The target was a STAS/SEC14 domain-containing protein from Bacillaceae.

Target sequence: MYTVKIIDKEEKIGMLKWEGMVKATEIDNATADLKELHKEFGDQKYYLMVDVKDLKVFSPDAKEKIVEQQKWIKSSLHVSAVVMDKKLIERQLKELGSRSSTDEIEIFFPAYEEALAYLEELASKKSS

Starting minibinder sequence: MEEELRRFERRAEALEGEDPAAQSQLQALVRIVRRIVRIKEEGGSAEEEQDARDKFEVQHRMVKRRIKGKSPRMEALLEAIKRAYEGQ

The predicted pose of the binder on its target:
């Protein structure tokens, strides 16, 4: 299951959440929603929170789709703040990020509120 | 500088048992310093460099608050990474 929503329209902070088992079709649907979210930000670069605390697994086909999604979204993001608290999941996500060359824009946090504070602080520096 | 950054990464890995999240965040700081070094060596834009510096400064403050008073070894590593950053 996935969620795509706007956290803060003025600061251009969006959220992508993954929960449970995630299949390739869910990745495609999330990409379509992220395209609509980007339009809501005026097609400008934005900040993305990626919450995976409740992720159990990406299917093998979903992993390939994630790499494609990351390659596509990279140029649209200032930074991606990834919320997760499991080291094995973190290692898998870092591997996918390396394959898509997004590892340089990803920062990992154990808690949602830490990730949000990071994004809000960066967004306010950019707006200055 | 790359040998120093690799030593920082190895020190961070050795500290995983103390605080896995802080260890990951310390490694992220090292990657940001490596990126700044690469930008300066390869002639990247001033905007790319400033973006990396902003990320470092925000992340550094957050890691510092997280580990304050909890781990002398993590605090020492954070200081060493900060000094390497300041030399750039």
């Amino acid at each position: 299951m996935y969620t795509v929503k706007i956290i803060d329209k003025e600061e251009k902070i969006g959220m992508l959440k993954w929960e449970g088992m995630v299949k390739a079709t869910e990745i495609d649907n999330a990409t379509a929603d992220l395209k609509e979210l980007h339009k809501e930000f005026g097609d400008q670069k934005y900040y993305l929170m990626v919450d995976v605390k409740d992720l159990k697994v990406f299917s093998p086909d979903a992993k390939e789709k994630i790499v494609e999604q990351q390659k596509w979204i990279k140029s649209s993001l200032h930074v991606s703040a990834v919320v997760m608290d499991k080291k094995l999941i973190e290692r898998q996500l870092k591997e996918l990020g390396s394959r898509s060359s997004t590892d340089e824009i990803e920062i990992f946090f154990p808690a949602y509120e830490e990730a949000l504070a990071y994004l809000e602080e960066l967004a306010s520096k950019k707006s200055s | 500088m790359e040998e120093e950054l690799r030593r920082f990464e190895r020190r961070a890995e050795a500290l995983e048992g103390e605080d896995p999240a802080a260890q990951s965040q310390l490694q992220a700081l090292v990657r940001i310093v490596r990126r700044i070094v690469r930008i300066k060596e390869e002639g990247g834009s001033a905007e790319e460099e400033q973006d990396a510096r902003d990320k470092f400064e925000v992340q550094h403050r957050m890691v510092k608050r997280r580990i304050k008073g909890k781990s002398p070894r993590m605090e020492a590593l954070l200081e060493a990474i900060k000094r390497a950053y300041e030399g750039q």

All structures and binding changes described here were predicted computationally, not observed in experiments.

The first step was Glu47Val, which, per the model, probably did not alter affinity for the target. Position 47, on binder helix 3, made no lasting contact with the target as either glutamate or valine, so no direct interaction was lost or gained. The starting design was kept.

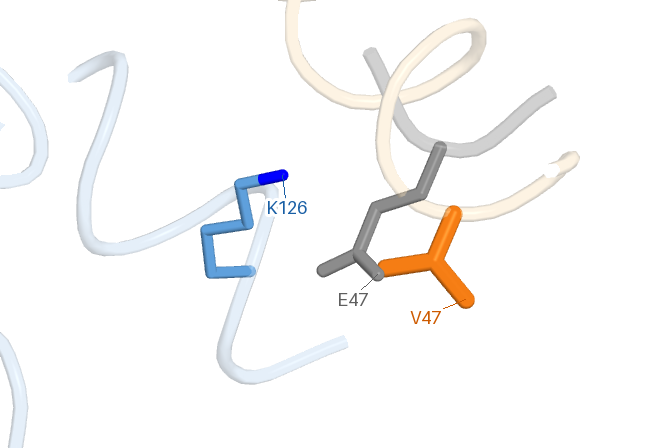
Glu47Val near target Lys126, with the old side chain in gray, the new one in orange and the target residue in blue. Each close-up shows one of several predicted models, with close polar atoms joined by dashes; a bond that most other predictions lack is treated as absent in the text.

With Val63Leu in place, the binder was predicted to bind the target more tightly. Neither side chain at this helix 3 position steadily touched the target, so the contacts did not explain the gain, although leucine may have packed better within the binder. The mutation was carried forward.

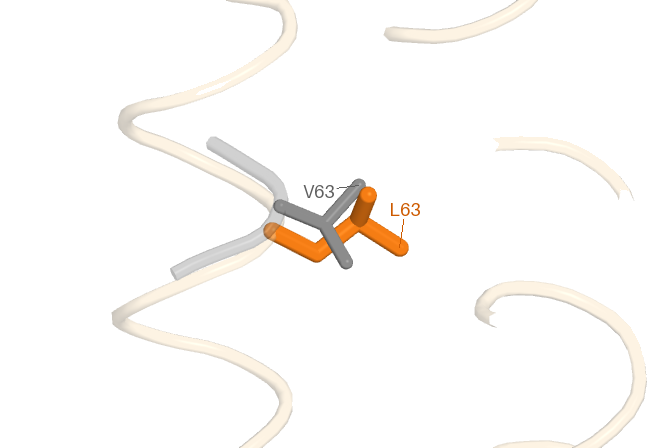
Val63Leu, with no target residue close enough to be drawn.

The Arg66Tyr variant was predicted to associate with the target less readily than the best design so far. Binder Arg66, on helix 3, had formed a salt bridge with target Glu114, which an uncharged tyrosine could not reproduce. That loss was a plausible cause, but the variant could not be placed reliably on the target. Arginine was retained.

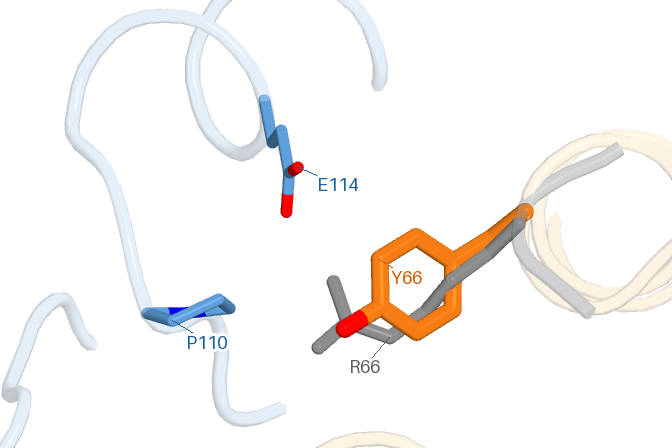
Arg66Tyr with target Pro110 and Glu114.

In the case of Asp54Phe, predicted binding suffered. The helix 3 aspartate had rested against target Lys125, and phenylalanine reached both Lys125 and Leu122. However, neighboring binder Lys55 lost its packing against target Val79 and Leu122, suggesting that the bulky ring gained contact at its neighbor's expense. The mutation was dropped.

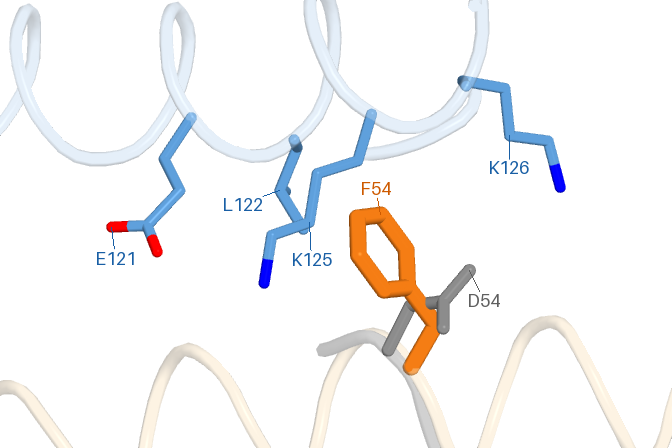
Asp54Phe with target Glu121, Leu122, Lys125 and Lys126.

According to the model, Glu57Arg probably left affinity unchanged. On helix 3, a salt bridge to target Lys125 gave way to an unfavorable pairing of positive charges. New contacts may have compensated: binder Gln25 and Val58 packed against target Ile107 and Lys125, respectively, and binder Arg31 hydrogen-bonded to the backbone of target Asp103. Glutamate was kept.

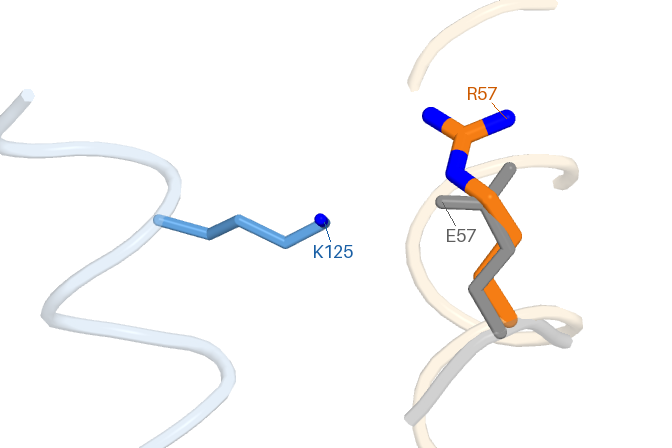
Glu57Arg with target Lys125.

Once Pro20Ser was introduced, the binder was expected to bind much as before. The helix 2 proline had only grazed target Lys87, whereas serine hydrogen-bonded to target Glu90. Binder Met62 also gained contact with target Glu114, but binder Glu16 lost its salt bridge to Lys87, so the changes may have canceled. Proline stayed.

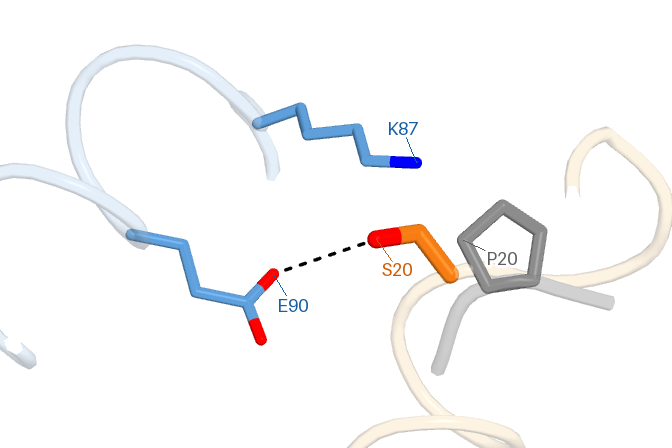
Pro20Ser with target Lys87 and Glu90.

The Arg61Lys variant was computed to associate about as readily as the best design so far. Both residues formed a salt bridge from helix 3 to target Glu121, suggesting that positive charge mattered more here than the shape of the group carrying it. The mutation was not kept.

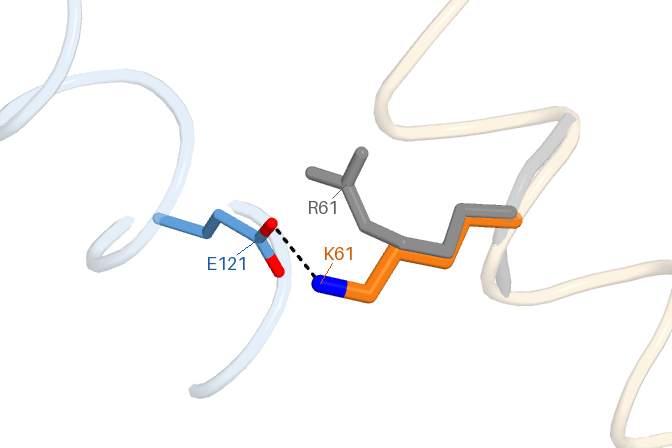
Arg61Lys with target Glu121.

For Pro20Arg+Ser24Glu+Asp54Ala, predicted binding weakened. On helix 2, Arg20 formed a salt bridge with target Glu90 but lay against the like-charged target Lys87, which proline had scarcely touched. Binder Ser24 had hydrogen-bonded to target Glu90 and Lys94; glutamate paired with the lysine but brought negative charge close to Glu90. Binder Ala54 still touched target Lys125. Each new charge thus met both attraction and repulsion, though no single mutation could be blamed. None was retained.

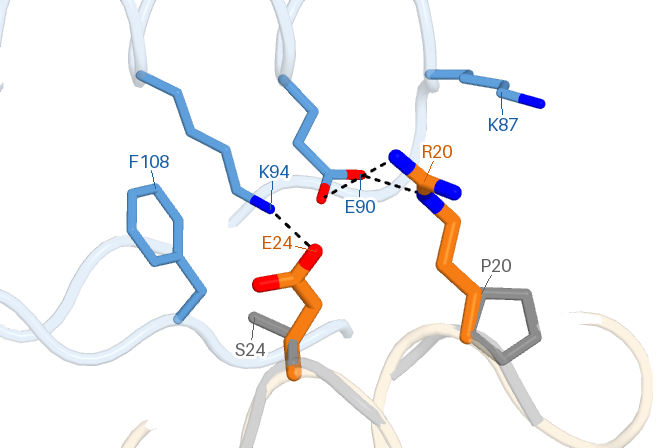
Pro20Arg+Ser24Glu with target Lys87, Glu90, Lys94 and Phe108.

Per the model, Lys55Gln probably boosted affinity. Like lysine, the helix 3 glutamine hydrogen-bonded to the backbone of target His78 and packed against target Val79 and Leu122. Elsewhere, binder Arg31 and Arg35 gained hydrogen bonds to the backbones of target Asp103 and Glu104, respectively, and Arg35 also settled against Glu104. Removing a positive charge may have suited a region that included target Lys125 and Lys126. This became the best design so far.

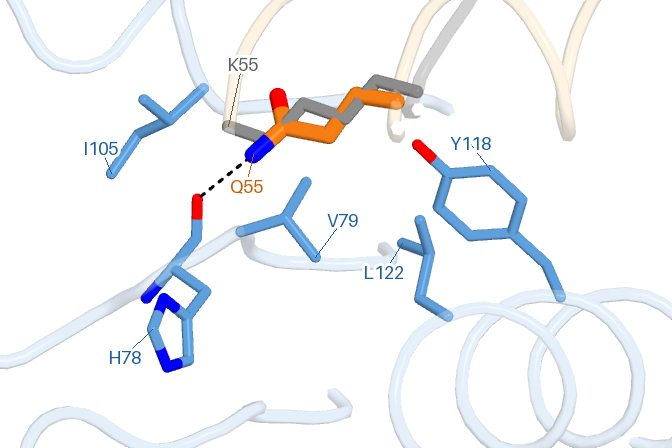
Lys55Gln with target His78, Val79, Ile105, Tyr118 and Leu122.

With Glu16Phe+Gln23Asp+Gln55Ile in place, the binder was predicted to bind far more loosely. Glu16, on helix 1, had formed salt bridges with target Lys87 and Arg91, and Gln23, on helix 2, had brushed Lys87; neither replacement held a contact. Binder Ile55 still touched target Val79, but no longer His78 or Leu122. Binder Ser24 and Arg35 also lost hydrogen bonds, while Arg31 and Arg65 gained polar contacts. The losses at positions 16 and 55 were both plausible causes, and the set was discarded.

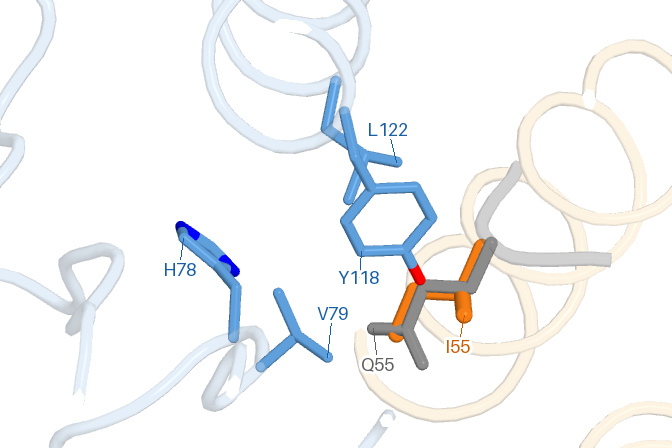
Gln55Ile with target His78, Val79, Tyr118 and Leu122.

The Gln55Glu variant was predicted to associate far more readily than the best design so far. Glutamate kept the packing against target Val79 and Leu122 but lost the hydrogen bond to the His78 backbone. Binder Glu47 gained a salt bridge to target Lys126, and binder Ala28 and Val58 gained packing, while Gln25, Asp51 and Glu57 gave up contacts. These exchanges did not clearly explain so large a gain; longer-range attraction to target Lys125 and Lys126 may have contributed. The mutation was carried forward.

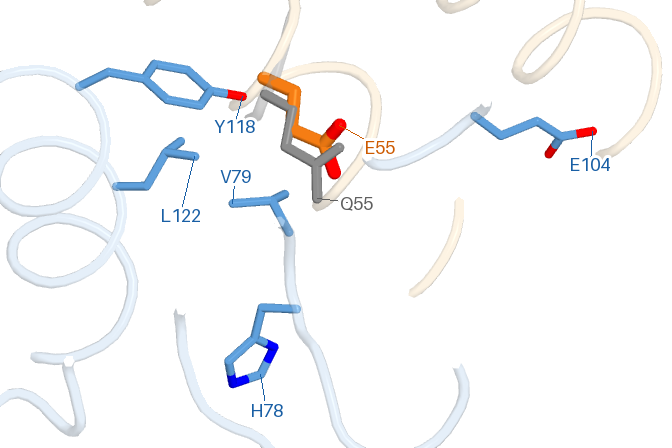
Gln55Glu with target His78, Val79, Glu104, Tyr118 and Leu122.

As for Pro20Ser+Ala52Val+Glu55Gln, predicted binding suffered. Binder Ser20 hydrogen-bonded to target Lys87, while position 52, on helix 3, remained without a stable contact. Binder Gln55 regained the bond to the target His78 backbone but lost touch with Val79. Among other shifts, binder Asp51 traded its salt bridge with target Lys126 for a hydrogen bond to His78. Reversal of the previous step may have accounted for the decline, although the mutations were not separated here. All were dropped.

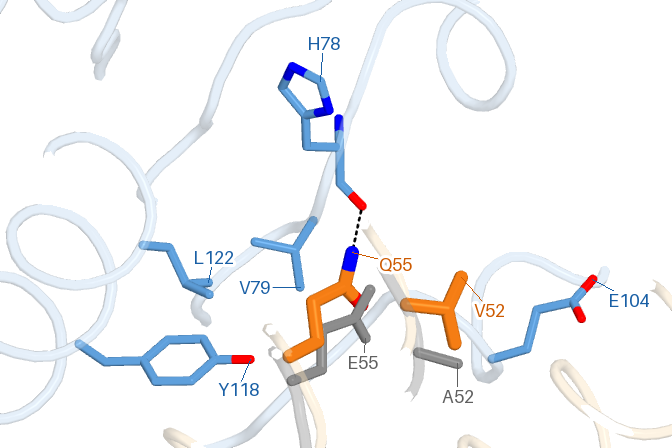
Ala52Val+Glu55Gln with target His78, Val79, Glu104, Tyr118 and Leu122.

By the model's estimate, Glu55Leu probably lowered affinity sharply. Leucine packed against target Val79 and Leu122 as glutamate had, but binder Arg35, Glu47 and Val58 lost contacts with target Glu104, Lys126 and Lys125, respectively. Hydrophobic packing alone therefore seemed insufficient at position 55, where a polar and preferably acidic tip appeared to matter. Glutamate was kept.

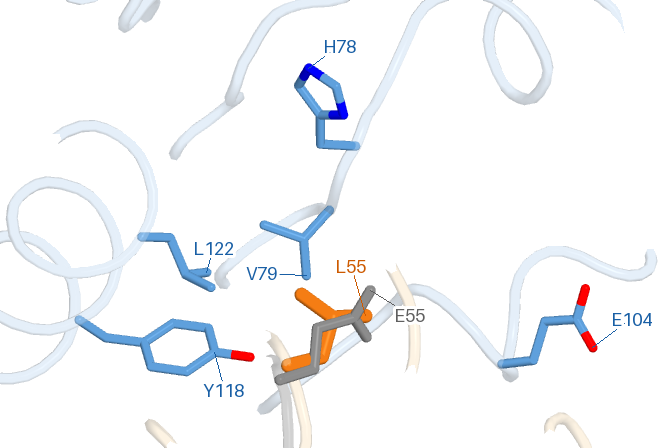
Glu55Leu with target His78, Val79, Glu104, Tyr118 and Leu122.

Once Gln23Ala was introduced, the binder was expected to bind about as before. In this background the glutamine hydrogen-bonded to target Lys87, and alanine made no persistent contact. The bond apparently contributed little, as is common where water competes for polar groups. The mutation was not carried forward.

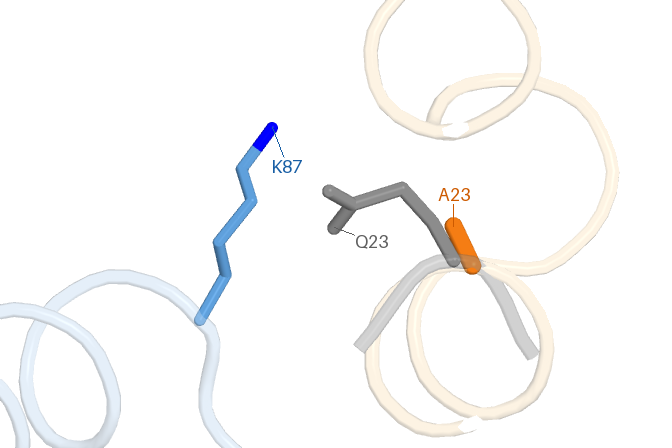
Gln23Ala with target Lys87.

The Ser24His variant was computed to associate less readily than the best design so far. Serine had hydrogen-bonded to target Glu90 and Lys94, whereas histidine merely leaned against Lys94. A small hydroxyl can both donate and accept hydrogen bonds, and the larger ring probably could not adopt a suitable geometry between these opposite charges. Serine stayed.

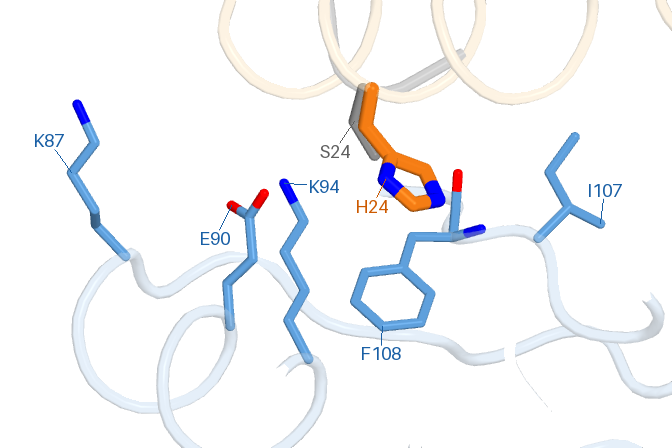
Ser24His with target Lys87, Glu90, Lys94, Ile107 and Phe108.

In the case of Asp19Ser+Glu55Gln+Gln59Leu, predicted binding improved. Loop position 19 had no stable target contact before or after. Binder Gln55 kept its packing, recovered the bond to the target His78 backbone and added a backbone hydrogen bond with target Tyr118. On helix 3, Leu59 gave up glutamine's hydrogen bond to Tyr118 but extended its packing from target Ile107 and Tyr118 to Phe109, which binder Met62 no longer touched. Binder Arg31 and Asp51 gained hydrogen bonds, and Glu47 lost its salt bridge. Because glutamine had earlier trailed glutamate at position 55, leucine's fit to this hydrophobic patch was a plausible source of the gain, but no variant isolated it. The whole set was carried forward.

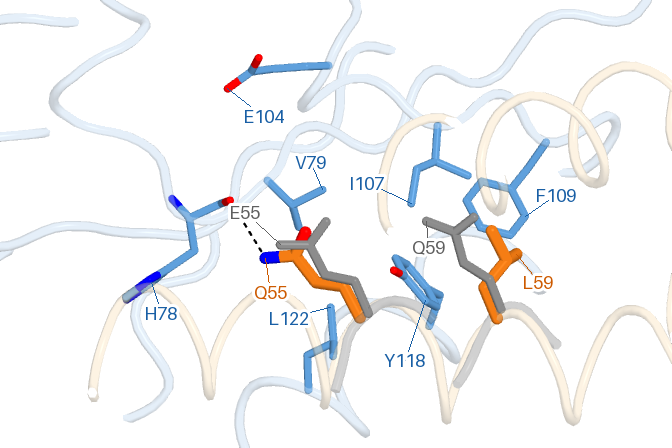
Glu55Gln+Gln59Leu with target His78, Val79, Ile107, Phe109, Tyr118 and Leu122.

Per the model, Ser24Asp probably did not alter affinity. Serine's hydrogen bond to target Glu90 was replaced by a salt bridge with target Lys94 and packing against Phe108. Repulsion from Glu90, together with lost packing between binder Glu16 and target Lys87, may have offset those gains. Serine was retained.

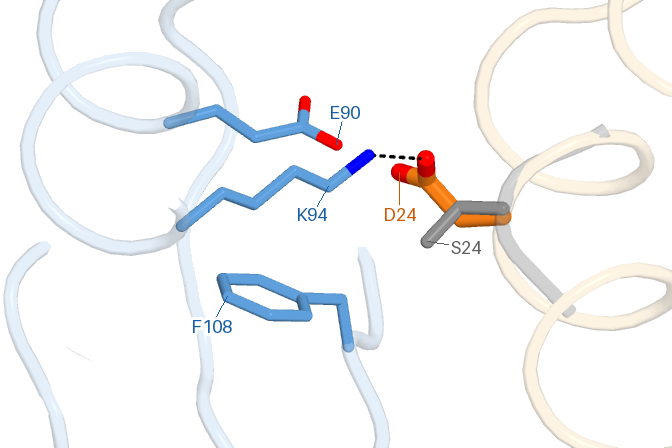
Ser24Asp with target Glu90, Lys94 and Phe108.

The best design overall carried Asp19Ser+Lys55Gln+Gln59Leu+Val63Leu and was predicted to bind far better than the starting design.

Final sequence: MEEELRRFERRAEALEGESPAAQSQLQALVRIVRRIVRIKEEGGSAEEEQDARDQFEVLHRMLKRRIKGKSPRMEALLEAIKRAYEGQ

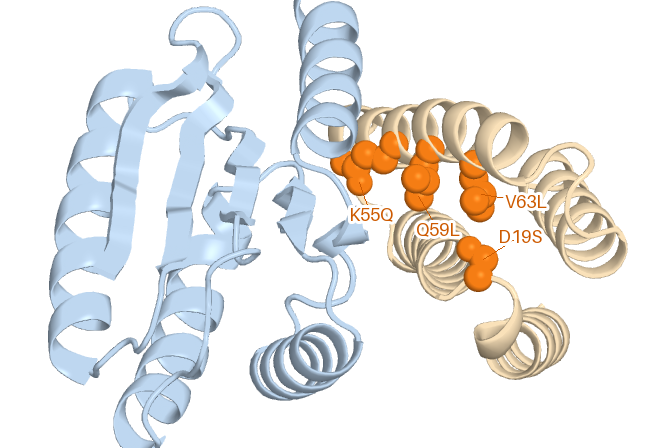
The final complex, with the target in pale blue, the binder in pale orange and side chains that differ from the start as orange spheres.

Taken together, the predictions favored a hydrophobic center surrounded by matched charges. Binder Val58, Leu59 and Met62 covered target Ile107, Phe109, Tyr118 and Leu122, and leucine was preferred to valine at position 63 despite making no steady contact. Position 55 favored a polar side chain long enough to pack against target Val79 and Leu122: glutamate did best in single mutations, although the best design held glutamine. Around this center, acidic binder residues Glu16, Asp51 and Asp54 faced target Lys87 and Arg91, Lys126, and Lys125, respectively, while basic residues at binder positions 38, 61 and 66 met target Glu104, Glu121 and Glu114. Position 24 favored a small polar residue, serine or aspartate. The predictions disfavored aromatic rings at binder positions 24, 54 and 66, and leucine or lysine at 55. With less certainty, because the mutations came in groups, they also disfavored removing Glu16 or adding long charged side chains at positions 20 and 24, where the target presented both positive and negative charge.